# Reading a minibinder interface on a Rheinheimera DUF3261 protein

The binder covers a surface of the Rheinheimera DUF3261 domain-containing protein where strands, loops and a helical stretch meet. Aromatic and aliphatic side chains make up much of this patch, with polar and charged groups alongside them.

Target sequence: MSRFSLIFILLLTGCQLLSVKPDSQVPLGTGYYQLSDSWPGPAQQLLQRASWSDGTELHQFTISALLRADVTLLVALSPMGQELWRVQYKRGHQLSVSGIAPFNQPQFARLLLAQMQLAVLDSAQLSGRLHALKLEQDSSSRVVLDDKGNTVLQIAQPQQLGPGQTITITATAYSLKITTLQQDFLP

Starting minibinder, 64 residues: MSRKEKLMDAANRLMAEPTDENLREAAKRYKESRSSYDFMVALILIGSTLEPNIIRKFLRELAK

Predicted complex (target, then binder):
Amino acid sequence: MSRFSLIFILLLTGCQLLSVKPDSQVPLGTGYYQLSDSWPGPAQQLLQRASWSDGTELHQFTISALLRADVTLLVALSPMGQELWRVQYKRGHQLSVSGIAPFNQPQFARLLLAQMQLAVLDSAQLSGRLHALKLEQDSSSRVVLDDKGNTVLQIAQPQQLGPGQTITITATAYSLKITTLQQDFLP
Amino acid sequence: MSRKEKLMDAANRLMAEPTDENLREAAKRYKESRSSYDFMVALILIGSTLEPNIIRKFLRELAK
């Protein structure tokens, strides 16, 4: 074995280390959102009804969420109570996804995590996570704009997680309504 | 490759590289999908991550 073979192996290893994948960076229009790998909000459990629509189709789910500083766990159930998917997100951007196809896509899980964080976290907690994106907010809405001025997400009633309260996320081609059924704060 | 897998593969290719060919392929697989969870997941991915003008172009392809 020549010394050139050993050098070649070391160079390949170095290239892999320098090619860090930004899996935690969720594309939104011309920009991206940097996921938080910890939950900076209040520790809590949520039970929610999610309603997705594109104007002609309607799908409903029950979402169970555990939100803690060290872990975010989301579980989606069909209306009949069948577990469709489960997402766990931990420090170090450690994503674990399980469920039936097509729900078991890591990119889908990261997008839902991004939408949840954008909908629920304070603007101060979102600071530094919007890249080539702008957040415009008032008491009843958030709008995420890209650097061309396109609206990429609109969020009605952000942060409204009390029982009976509904957050609406509107994208170009669909809407997602999340109604909280139960909210329990944790120590 | 199943119909579900073809749709998700086409959606992923479109998101990675929004060419006219990838738009047409994703629209084709979307029309084949019917009212299923595959349809919803693909639309969430396409409709949330791409630039709105590309999403509207995709919607026009669907209307053909």

Every structure and effect described here is computed, and none rests on a binding measurement. Each variant makes one substitution in the baseline, the best binder design up to that point, and is compared with it.

## 1. I44->F

What does an aromatic ring do at position 44, in the binder's third helix?

Result: Predicted affinity is about the same, so isoleucine stays. I44 packs against target W52, F108 and Y174. Phenylalanine gives up W52 but also reaches target L111, L112 and Q115, an exchange that may roughly balance out.

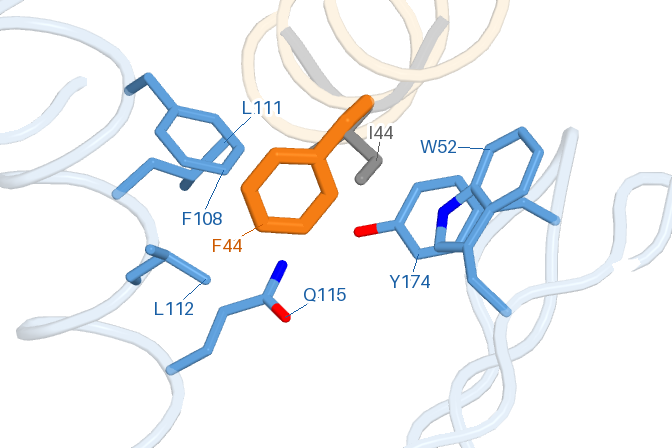
I44->F, with the old side chain in gray, the new one in orange and target residues including W52, F108 and Y174 in blue. Dashes in these pictures mark polar contacts in a single prediction; the description keeps to bonds found in a majority of the models.

## 2. S48->G

What happens when serine 48 of helix 3 becomes glycine?

Result: The variant is far less likely to bind, by the model, and is dropped. S48 rests against target L111 and hydrogen-bonds to target Q115 and Y174. With glycine, the model cannot place the binder reliably, perhaps because those bonds are lost and the helix becomes more flexible.

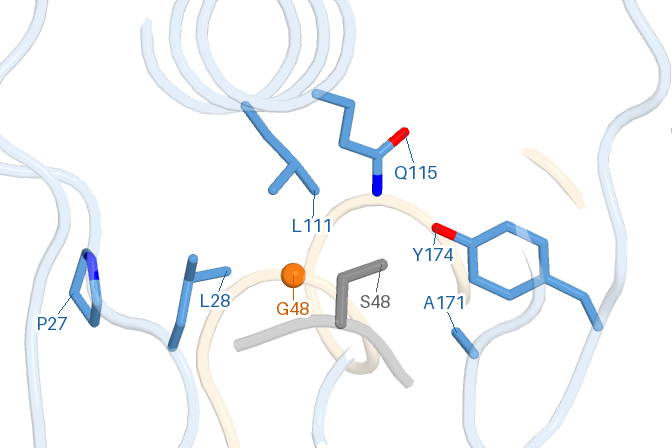
S48->G laid onto the baseline pose, near target L111, Q115 and Y174.

## 3. M8->T

How does threonine compare with methionine in helix 1?

Result: Predicted affinity is much lower, and M8 is retained. Methionine lies against target P102 and Q105, whereas the variant has no dependable binding pose. Short, branched threonine probably cannot span the same distance, and it is less comfortable in a helix.

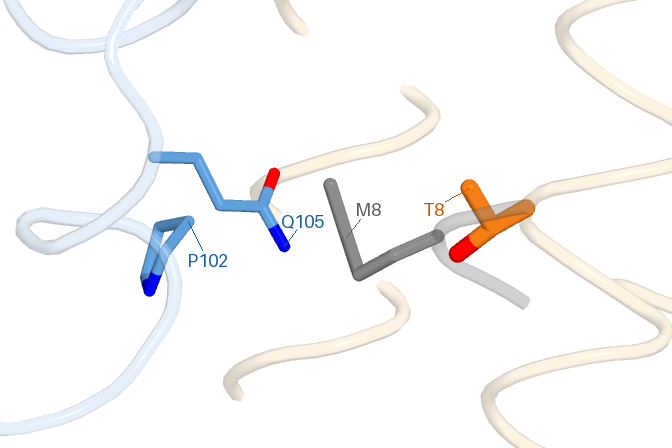
M8->T beside target P102 and Q105.

## 4. E51->L

What if the loop glutamate before helix 4 becomes leucine?

Result: The substitution is predicted to diminish binding sharply and is set aside. E51 contacts target G29 and T30 and forms a salt bridge with target K148. The leucine variant yields no trustworthy arrangement of the complex. A greasy side chain may be poorly suited to these polar surroundings.

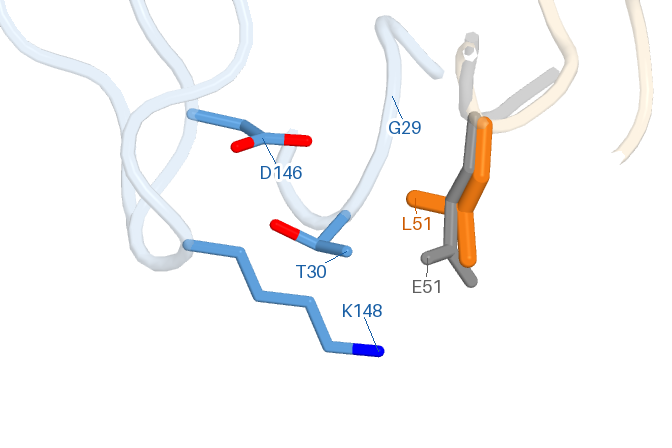
E51->L overlaid on the baseline pose, with target G29, T30, D146 and K148.

## 5. I55->V

What follows from trimming isoleucine to valine in helix 4?

Result: Predicted affinity is higher, and V55 enters the baseline. Both side chains touch target T172. Elsewhere, binder T49 loses contact with target L111, binder P52 parts from target V152, and binder E51 comes near the like-charged target D146. These shifts do not explain the gain.

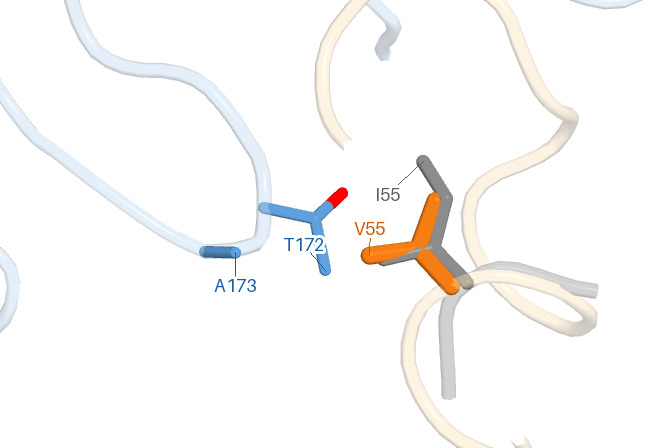
I55->V next to target T172 and A173.

## 6. K4->R

Does it matter which positive residue occupies position 4 of helix 1?

Result: Arginine is predicted to boost binding and is carried forward. Lysine only grazes target A101, while arginine settles against both A101 and P102. With the charge unchanged, the benefit plausibly comes from its longer reach and broad, flat tip.

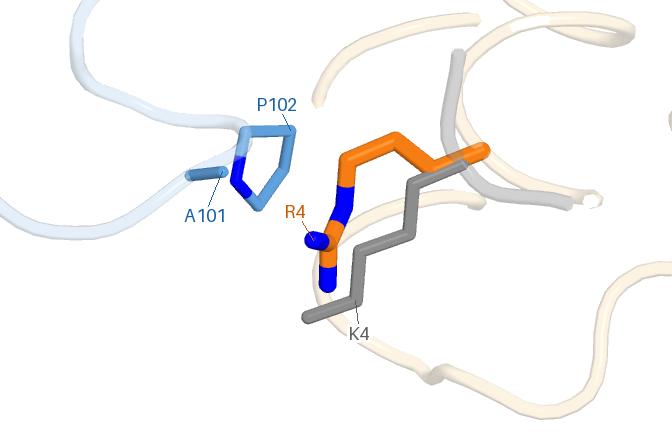
K4->R alongside target A101 and P102.

## 7. E51->S

How does a small polar residue fare at loop position 51?

Result: The model sees little difference, and the baseline stands. Serine gives up the salt bridge to target K148 and only brushes target G29, T30 and D146. Binder M8 and T49 also lose their respective contacts with target Q105 and P27. Removing the repulsion from D146 may offset the losses.

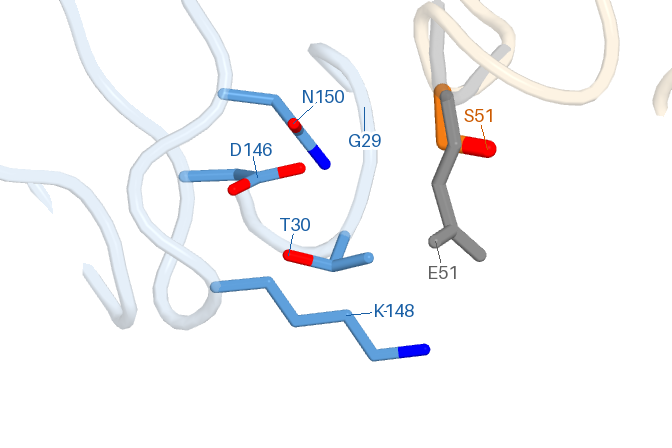
E51->S among target G29, T30, D146 and K148.

## 8. D38->I

What is the effect of exchanging an aspartate in helix 3 for isoleucine?

Result: Binding becomes far less likely, by the model, so D38 remains. Isoleucine presses on target P102, which aspartate scarcely reaches in the baseline. However, binder R4 loses P102 and binder M8 loses target Q105, suggesting that the new contact comes at the expense of helix 1.

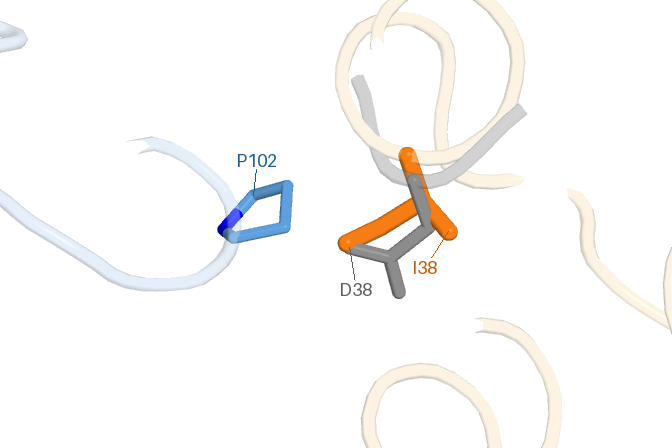
D38->I with target P102.

## 9. V41->F

How does the design respond to phenylalanine at position 41 of helix 3?

Result: Predicted affinity falls steeply, and valine is kept. V41 sits against target P102, F103 and F108. The ring keeps these and adds target Q105, while binder N12 gains a hydrogen bond to target Q107. Yet binder M8, Y37 and T49 lose target Q105, F61 and P27, respectively, so the bulk may shift the binder's seating.

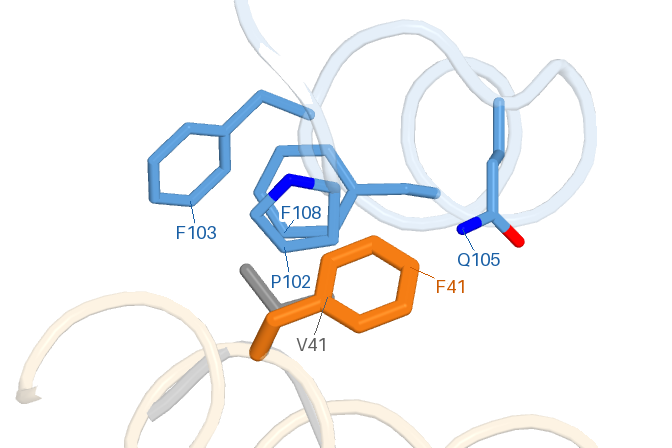
V41->F amid target P102, F103, Q105 and F108.

## 10. L43->F

And what about phenylalanine two residues farther along?

Result: This variant is less likely to bind, by the model, and is not adopted. Leucine and phenylalanine both meet target W52, D54 and A173, so the contacts leave the decline unexplained. The rigid ring may simply fit less well.

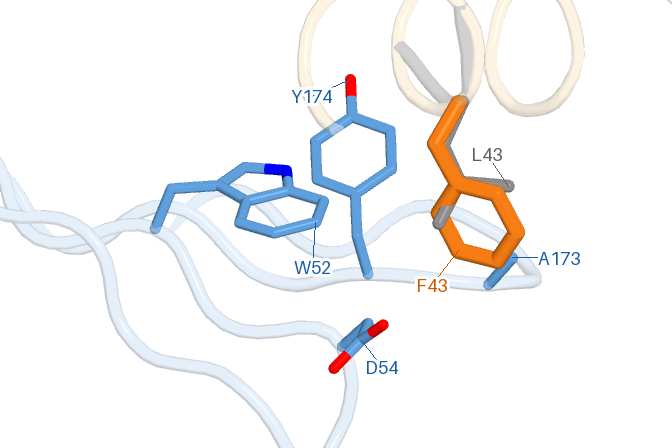
L43->F near target W52, D54 and A173.

## 11. E51->Q

What happens if the loop glutamate becomes its neutral amide?

Result: Predicted binding is essentially unchanged, and E51 stays. Glutamine preserves the packing against target G29 and T30 but has neither the attraction to target K148 nor the repulsion from target D146. As with serine, the charge appears to offer little net benefit.

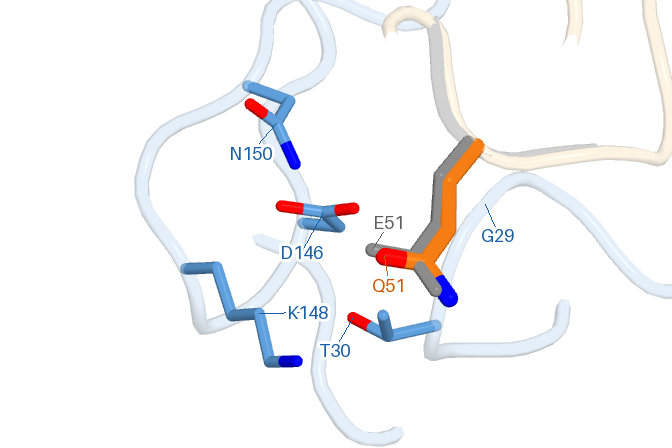
E51->Q beside target G29, T30, D146 and K148.

## 12. F39->R

How does arginine compare with phenylalanine at position 39 of helix 3?

Result: The model makes this variant more likely to bind, and it becomes the baseline. F39 lies against target W52, D54 and E57. Arginine trades that packing for a salt bridge with E57, and binder T49 loses target P27. A positive charge seems a better match for this acidic loop.

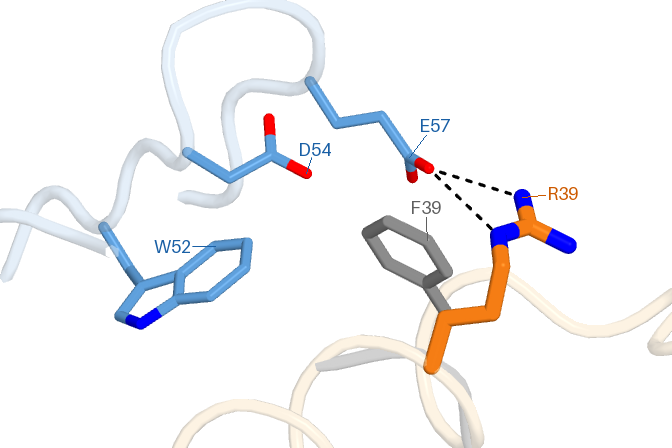
F39->R with target W52, D54 and E57.

## 13. L43->E

What does a negative charge do at position 43 of helix 3?

Result: Predicted affinity holds about level, and leucine is retained. Glutamate still contacts target W52 and D54, although it loses target A173 and brings its charge close to that of D54. Its flexible carbon stem may stand in for part of leucine's packing.

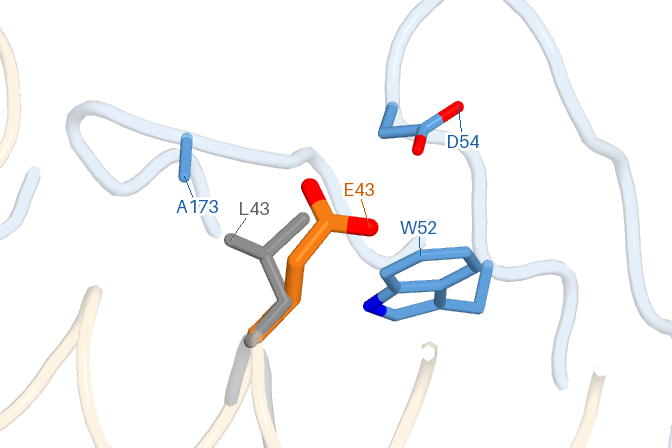
L43->E next to target W52, D54 and A173.

## 14. E51->D

Does the length of the acid at loop position 51 matter?

Result: Aspartate is about as likely to bind, by the model, so the baseline is unchanged. It loses the packing against target G29 and T30, but still pairs with target K148 and lies near target D146. Binder T49 regains target P27 and L111, which may compensate.

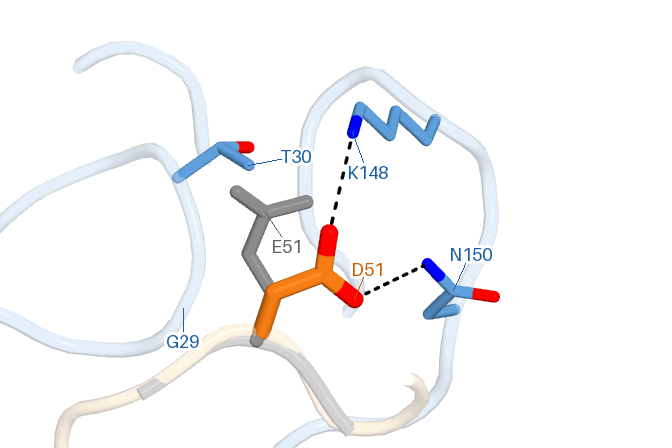
E51->D near target G29, T30 and K148.

## 15. Y37->T

What comes of replacing the tyrosine in helix 3 with threonine?

Result: Predicted binding hardly moves, and Y37 stays. Threonine keeps the contacts with target H59 and F103 but not those with target F61 and L84. A new backbone hydrogen bond from binder S36 to target H59 may make up the difference.

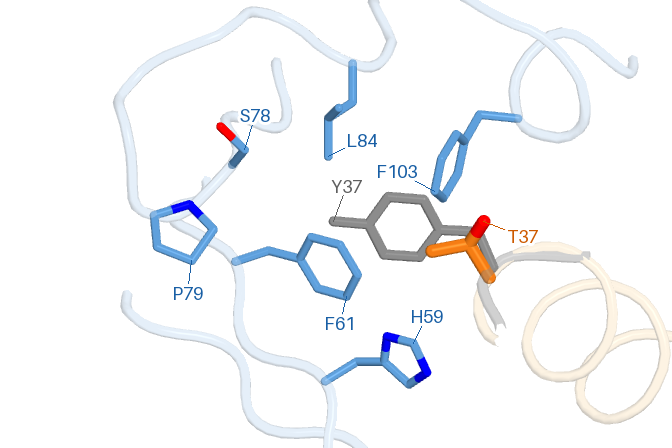
Y37->T among target H59, F61, L84 and F103.

## 16. S48->D

How does aspartate fare at position 48 of helix 3?

Result: Predicted affinity is similar, and serine is kept. Aspartate maintains the contact with target L111 and the hydrogen bonds to target Q115 and Y174. It adds packing against Y174 and a bond between its backbone and that of target G29, while binder E51 loses G29. Set beside glycine, this suggests that a hydrogen-bonding side chain is what matters.

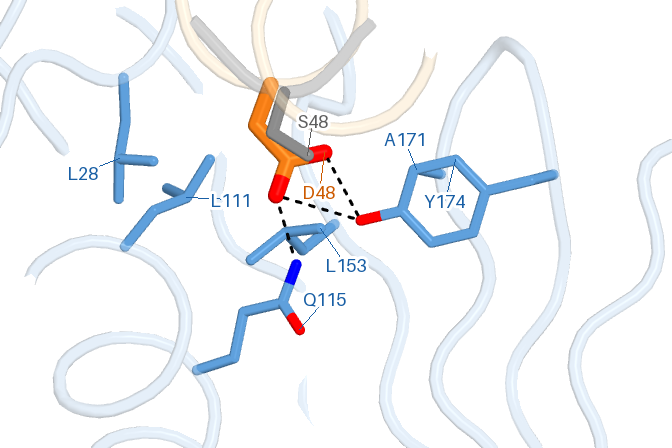
S48->D with target L111, Q115 and Y174.

## What does this target want from a binder?

The best design combines K4->R, F39->R and I55->V, and its predicted affinity is far higher than that of the start.

Final sequence: MSRREKLMDAANRLMAEPTDENLREAAKRYKESRSSYDRMVALILIGSTLEPNIVRKFLRELAK

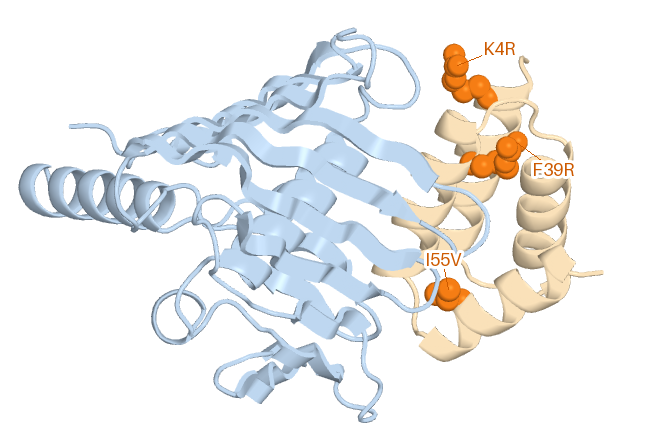
The final complex, with the target in pale blue, the binder in pale orange and side chains that differ from the start as orange spheres.

Binder helix 3 carries most of the modelled interface. Its M40, V41, I44 and L45 cover a hydrophobic surface that includes target W52, F103 and F108, although M40 and L45 are never varied. The predictions favor a compact side chain at binder position 41 and a hydrogen-bonding one, serine or aspartate, at 48. Position 44 accepts isoleucine or phenylalanine, 43 leucine or glutamate, and 37 tyrosine or threonine.

Around this core, the predictions favor arginine at binder position 39 to pair with target E57, arginine at 4 and methionine at 8 to reach the loop around target P102, and valine over isoleucine at 55. Binder position 51 tolerates each polar residue tried, with or without a salt bridge.

They argue against glycine at 48, threonine at 8, leucine at 51, isoleucine at 38 and phenylalanine at 41 or 43. None of the substitutions that add hydrophobic bulk raises predicted affinity, even when it creates a new contact.